Student: A proline in a loop marks one end of the site on this target, a LuxR C-terminal-related transcriptional regulator from Streptomycetaceae.

The target sequence is: MTLTARPGAPLTAAEVEALALTADGLTAHQIAHRLHITRSAVLDRTAAARTKLRARSTTHAVVLAYRTGQLDLDGPDSVLRKVCVLAEQLYTATRQPRSAA

The starting minibinder is: SMKERELEELIEEIERDVEEFEERLESMTEEEIGERLKRLAELAKELERKLKKLGPEARMRAWPIIKRMPKLLLRVQEVLEEMAARR

Predicted complex (target, then binder):
Amino acid sequence: MTLTARPGAPLTAAEVEALALTADGLTAHQIAHRLHITRSAVLDRTAAARTKLRARSTTHAVVLAYRTGQLDLDGPDSVLRKVCVLAEQLYTATRQPRSAA
Amino acid sequence: SMKERELEELIEEIERDVEEFEERLESMTEEEIGERLKRLAELAKELERKLKKLGPEARMRAWPIIKRMPKLLLRVQEVLEEMAARR
């Protein structure tokens, strides 16, 4: 018996993990193998996420999780690299005085 | 371990810097914002270097502050744009 998730409830870490791997293109079988859990457990996690997000599909759930801030499509290394780039770009903008002609 | 202690100290330093930046942002001059942006970029690069030598547990520990930095930078961008619009 699969535990029924409530719409609007926050995603668990396990649900976020399953959605993140789905966004990386892994099938339920590959996710199950990767996480050392059953395929049925993977499907339960994605189904719970779909219910919580009121998603029409697992793909829709990935998008909604991203839009609500519960899923980051980039990992820590990628986000940190983007932080470095953006901070340097904004810094450069503060160093350029207006060119008054 | 020493590596984990150094990581924890760096994370705490970033957390303090981010918190102070967030608290003072609306009262800061453009020059002060630039100085803080340069410091944040340097700290982010150091964190990147330390995480490269460590595993996924270290990344999980750092993730909360890593997620917080883009949010701060979006606020900074808005403030800088607002300053430019007033001129």

How does the binder meet that proline?

Tutor: Binder Arg59, Trp63 and Ile66 gather around it, at target Pro76, while binder helices 2 and 3 follow the target helix from Val79 to Thr94. All structures and effects on binding here are computed predictions, not measurements. Each variant is compared with the parent sequence, the best design so far.

Student: What does p.Trp63Phe do to the binder?

Tutor: It scores below the parent sequence. The helix 3 tryptophan covers target Asp72, Gly75, Pro76 and Val79, whereas phenylalanine keeps only Gly75 and Pro76. The smaller ring probably covers too little of this loop, although binder Val76 gains contact with target Leu90.

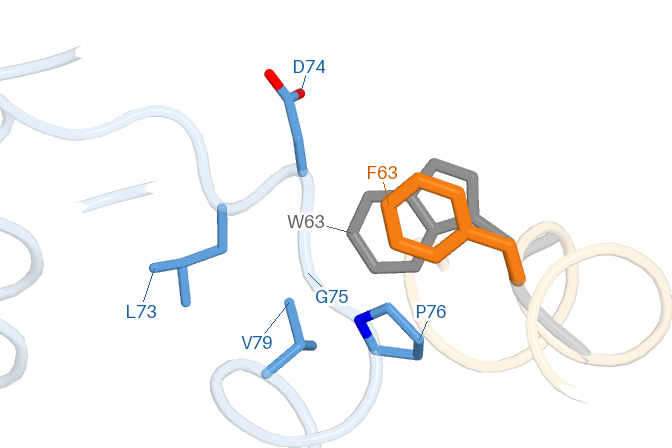
p.Trp63Phe near target Gly75, Pro76 and Val79, with the old side chain gray, the new one orange and target residues blue. Only one of the repeated predictions is pictured each time, with dashes for its possible hydrogen bonds; a bond that most other predictions lack is treated as absent in the text.

Student: And p.Leu80Asn?

Tutor: This variant scores below the parent sequence. Binder Leu80, in helix 3, rests against target Leu90 and Thr94, which polar asparagine only grazes. Binder Glu30 also loses target Thr94. The patch seems to need a nonpolar partner.

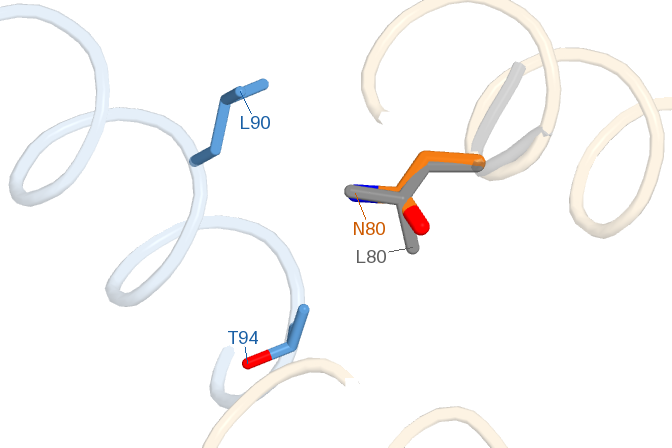
p.Leu80Asn beside target Leu90 and Thr94.

Student: How does p.Trp63His fare?

Tutor: Histidine scores below tryptophan. The binder cannot be placed reliably, so its new contacts are unknown, but a smaller, more polar ring plausibly covers target Gly75 and Pro76 less well.

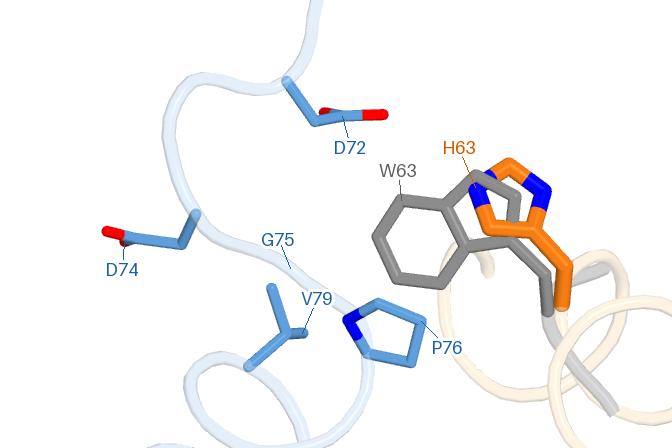
p.Trp63His overlaid near target Gly75, Pro76 and Val79.

Student: What about p.Leu73Tyr?

Tutor: It scores far below the parent sequence. Binder Leu73, in helix 3, nestles among target Val83, Leu86, Ala87 and Leu90. The variant has no dependable binding arrangement; a rigid ring tipped with a hydroxyl may not fit that nonpolar hollow.

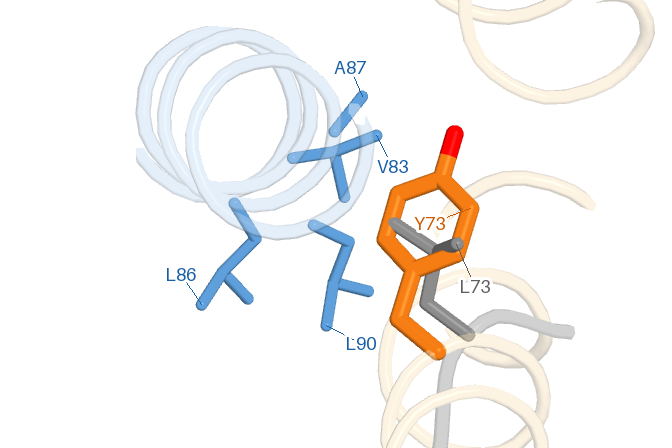
p.Leu73Tyr with target Val83, Leu86, Ala87 and Leu90.

Student: What happens with p.Ala44Ser + p.Trp63Phe?

Tutor: The pair scores below the parent sequence. In helix 2, serine only brushes target Leu80, Val83 and Cys84, as alanine does. Phenylalanine again loses target Val79. That replacement already does harm alone, so serine's effect is unclear.

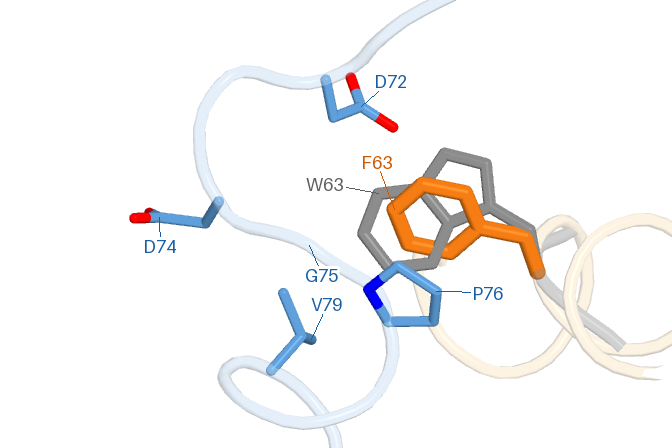
p.Trp63Phe near target Asp72, Gly75, Pro76 and Val79.

Student: And p.Glu30Asp + p.Gln77Met?

Tutor: Together they score below the parent sequence, where Glu30 in binder helix 2 meets target Thr94 and Gln77 in helix 3 meets target Leu90. The variant's placement is uncertain, and neither the shorter acid nor the lost amide can be singled out.

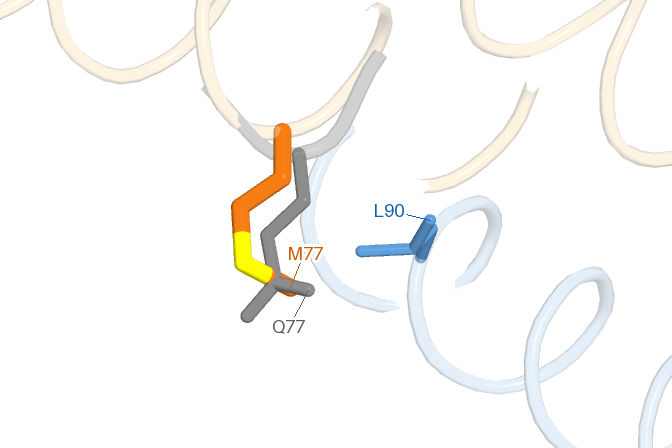
p.Gln77Met overlaid beside target Leu90.

Student: What comes of p.Lys45Ser + p.Trp63Tyr?

Tutor: This combination scores below the parent sequence, with no trustworthy model of the complex. Lys45, in binder helix 2, normally touches target Cys84 and forms a salt bridge with Glu88, which serine cannot do. Tyrosine also shrinks the ring facing target Pro76. Either could matter.

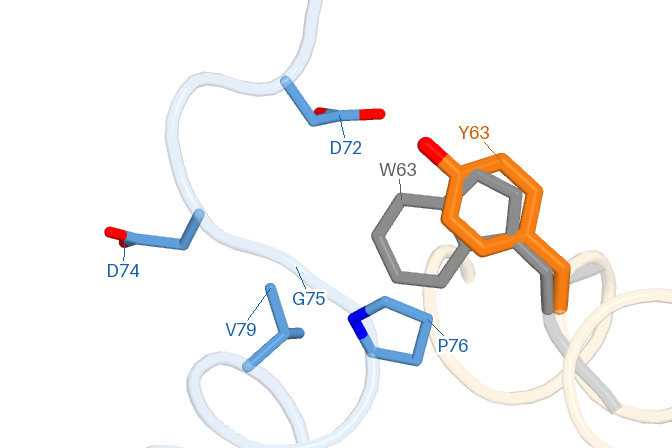
p.Trp63Tyr overlaid near target Gly75, Pro76 and Val79.

Student: How about p.Arg59Asp?

Tutor: Aspartate scores below arginine. This helix 3 position still touches target Pro76 but loses its salt bridge to Asp77. Bringing two acids together probably outweighs the contacts gained elsewhere with target Ala87 and Leu80.

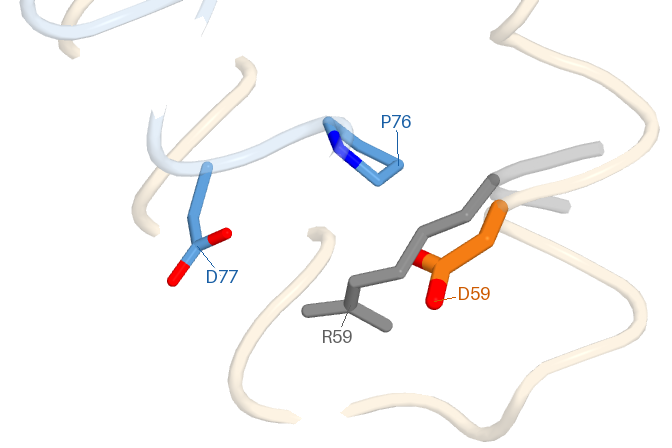
p.Arg59Asp beside target Pro76 and Asp77.

Student: What does p.Leu47Val + p.Leu73Phe do?

Tutor: It scores far below the parent sequence, and its contacts are unresolved. Shorter valine in helix 2 may miss target Leu80, which Leu47 reaches. Phenylalanine may crowd target Val83 and Leu86, as suspected for tyrosine, but the pair does not separate these effects.

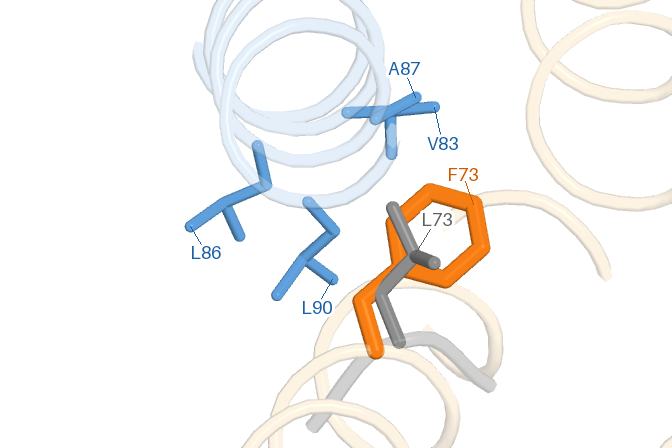
p.Leu73Phe with target Val83, Leu86, Ala87 and Leu90.

Student: And p.Ile66Tyr?

Tutor: Tyrosine scores far below isoleucine. Binder Ile66, in helix 3, fits between target Pro76, Val79 and Leu80. No reliable complex emerges with tyrosine, perhaps because its broad, stiff ring cannot adapt to that space.

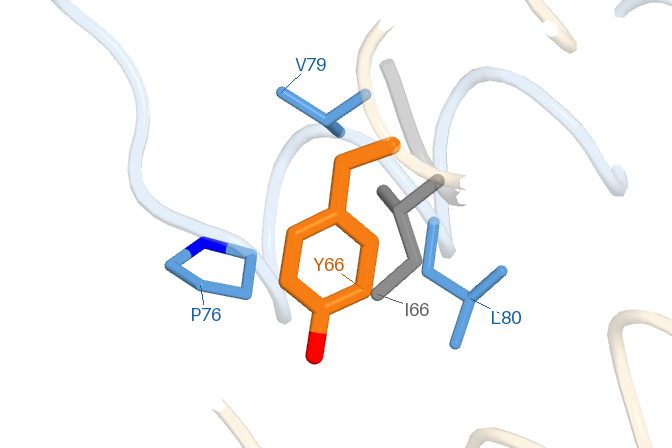
p.Ile66Tyr overlaid near target Pro76, Val79 and Leu80.

Student: What about p.Ile66Phe + p.Met69Tyr?

Tutor: These score far below the parent sequence. Binder Met69 lies against target Val83, one helical turn from Ile66 and its contacts with target Val79 and Leu80. Two rings might overfill this stretch, but the new geometry is uncertain and neither replacement is isolated.

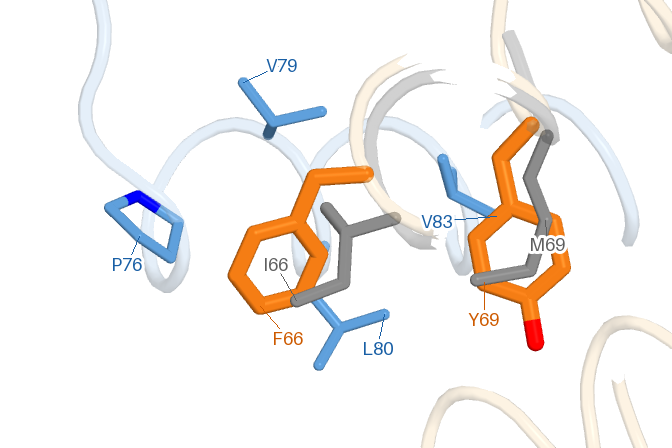
p.Ile66Phe + p.Met69Tyr overlaid near target Pro76, Val79, Leu80 and Val83.

Student: How does p.Leu37Arg fare?

Tutor: The variant scores far below the parent sequence. Leu37, in binder helix 2, leans on target Leu90 and Tyr91. Arginine leaves the binder without a convincing placement, plausibly because burying a charge against those side chains is costly.

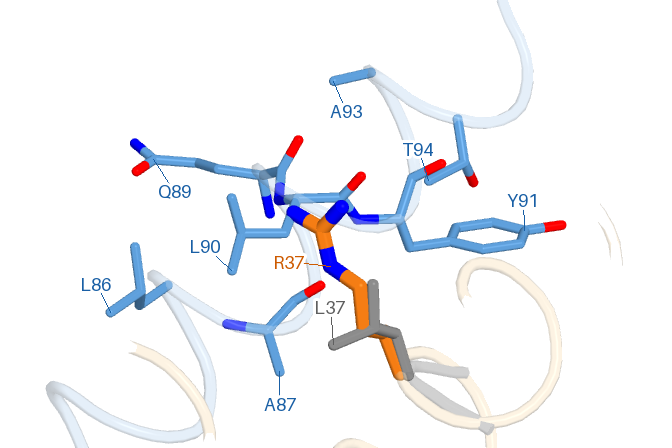
p.Leu37Arg overlaid near target Ala87, Leu90 and Tyr91.

Student: And p.Ile66Arg?

Tutor: It too scores far below the parent sequence, which is still the starting design. Arginine's contacts cannot be established, but isoleucine's partners, target Pro76, Val79 and Leu80, seem poor company for a charge.

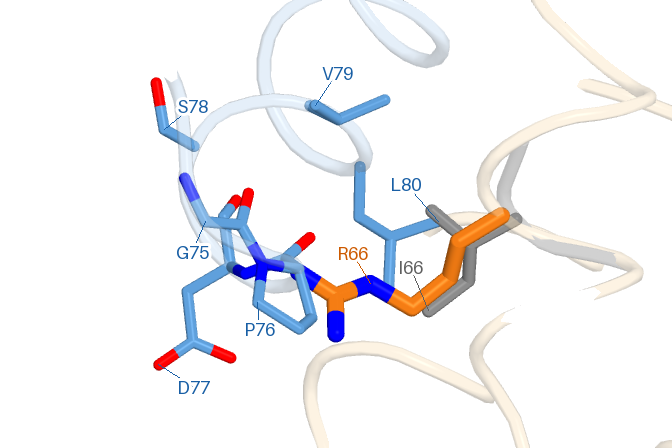
p.Ile66Arg overlaid near target Pro76, Asp77, Val79 and Leu80.

Student: What happens with p.Pro70Phe?

Tutor: It scores far above the parent sequence and takes its place. Proline, in helix 3, touches only target Val79 and Val83. Phenylalanine keeps both and reaches target Tyr66, Leu73 and Lys82. Elsewhere, binder Ala41 gains target Glu88 and binder Val76 gains target Leu90. The ring probably fills vacant space, and removing proline may also steady the helix.

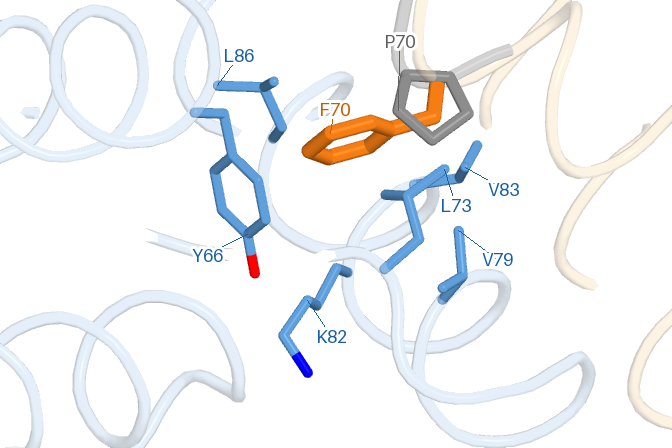
p.Pro70Phe among target Tyr66, Leu73, Val79, Lys82 and Val83.

Student: How about p.Ala44His?

Tutor: This scores far below the new parent sequence. Where alanine hardly reaches target Leu80, Val83 and Cys84, histidine presses against them and hydrogen bonds to the Leu80 backbone. Other contacts appear too, but binder Ala41 and Lys45 lose packing against target Glu88, and binder Glu48 loses target Leu80. The ring may disturb how helix 2 sits.

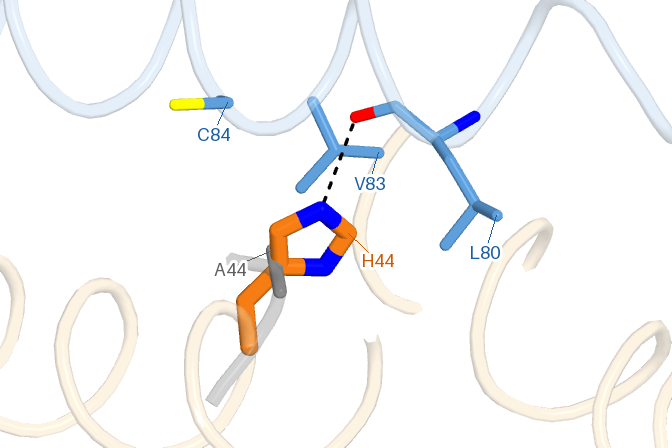
p.Ala44His beside target Leu80, Val83 and Cys84.

Student: What comes of p.Glu81Gln + p.Ala85Asp?

Tutor: The pair scores above the parent sequence, and both replacements carry forward. Near the end of helix 3, Gln81 gives up glutamate's salt bridge to target Arg56 but lies against Arg56 and His60. Asp85 now forms a bridge to Arg56, which alanine scarcely reaches. The acid may be better placed there, though the gain belongs to the pair.

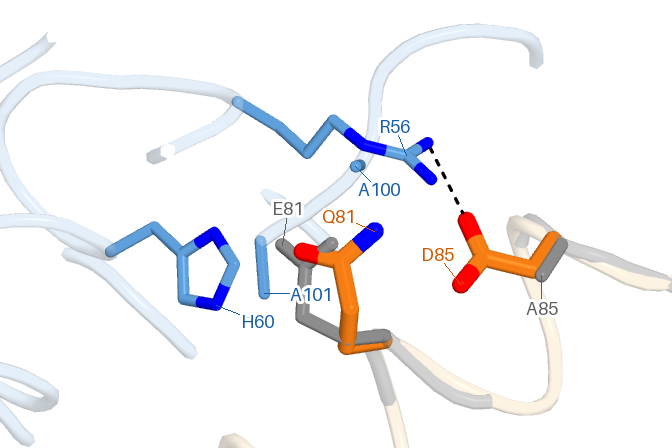
p.Glu81Gln + p.Ala85Asp near target Arg56 and His60.

Student: And p.Arg59Tyr?

Tutor: Tyrosine scores below arginine. It still touches target Pro76 and Asp77 but cannot form the salt bridge. Binder Met60 gains target Pro76, while binder Lys67 loses target Leu73. As with aspartate, the result suggests that positive charge helps near target Asp77.

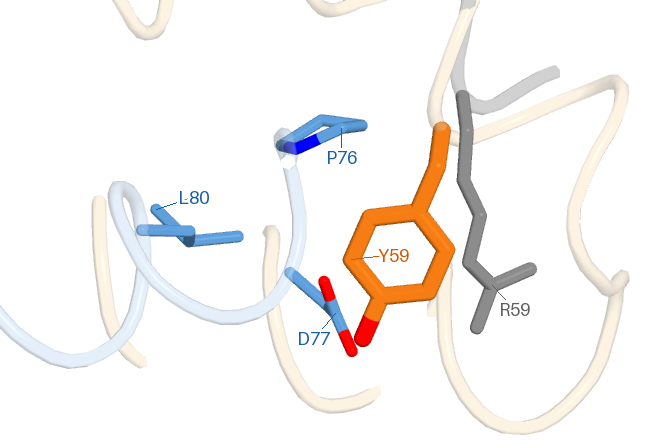
p.Arg59Tyr beside target Pro76, Asp77 and Leu80.

Student: What does p.Asp85Gln do?

Tutor: It scores below the parent sequence. Neutral glutamine loses the bridge to target Arg56 and finds no lasting partner. Binder Gln77 also loses target His60 and Val63, and binder Lys67 loses target Leu73. This supports a contribution from Asp85 itself.

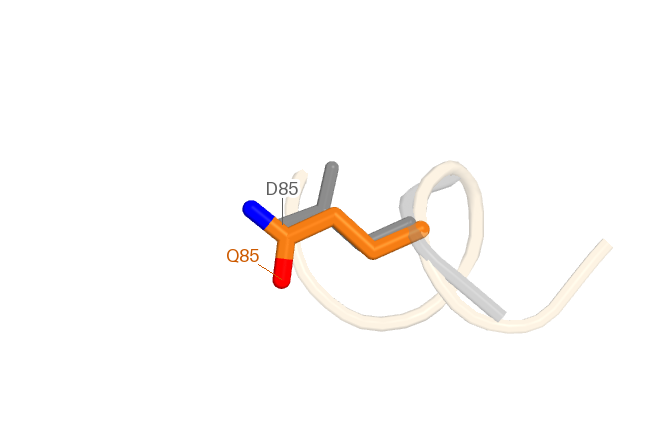
p.Asp85Gln, with no target residue close enough to be drawn.

Student: What about p.Ile66Met?

Tutor: Methionine scores above isoleucine and is kept. It touches the same target residues, Pro76, Val79 and Leu80. Binder Leu37, Ala44 and Met60 gain target Ala87, Val83 and Pro76 respectively, while binder Arg59 loses its bridge to target Asp77 and binder Lys67 loses target Leu73. These mixed changes do not clearly explain the gain, but a flexible, nonpolar chain may settle where rings and charge cannot.

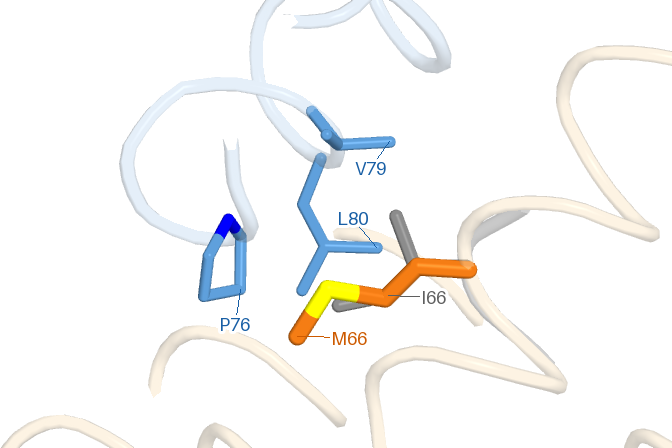
p.Ile66Met among target Pro76, Val79 and Leu80.

Student: Which design is best overall?

Tutor: The one carrying p.Ile66Met + p.Pro70Phe + p.Glu81Gln + p.Ala85Asp. It scores far above the starting design, and its interface is predicted with confidence.

Its sequence is: SMKERELEELIEEIERDVEEFEERLESMTEEEIGERLKRLAELAKELERKLKKLGPEARMRAWPIMKRMFKLLLRVQEVLQEMADRR

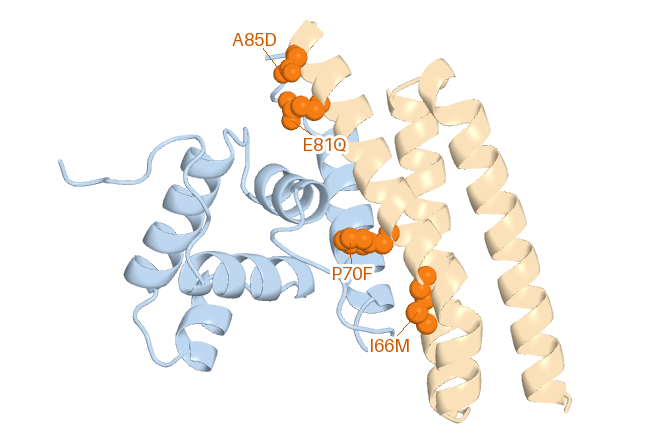
The final complex, with the target pale blue, the binder pale orange and the side chains that differ from the start as orange spheres.

Student: So what does this target want from a binder?

Tutor: The predictions favor a nonpolar core, with binder Leu37, Leu73 and Leu80 along the target helix and flexible Met66 against target Pro76, Val79 and Leu80. They favor large rings at particular places: binder Trp63 over the target loop, and Phe70 reaching toward target Tyr66. At the edges, they prefer an acid at binder position 85 for target Arg56, alongside Gln81, and arginine at 59, although its salt bridge does not always form.

They disfavor smaller rings at binder position 63, a bulky ring at 44, aromatics at 66 or 73, positive charge at 37 or 66, and a small polar side chain at 80.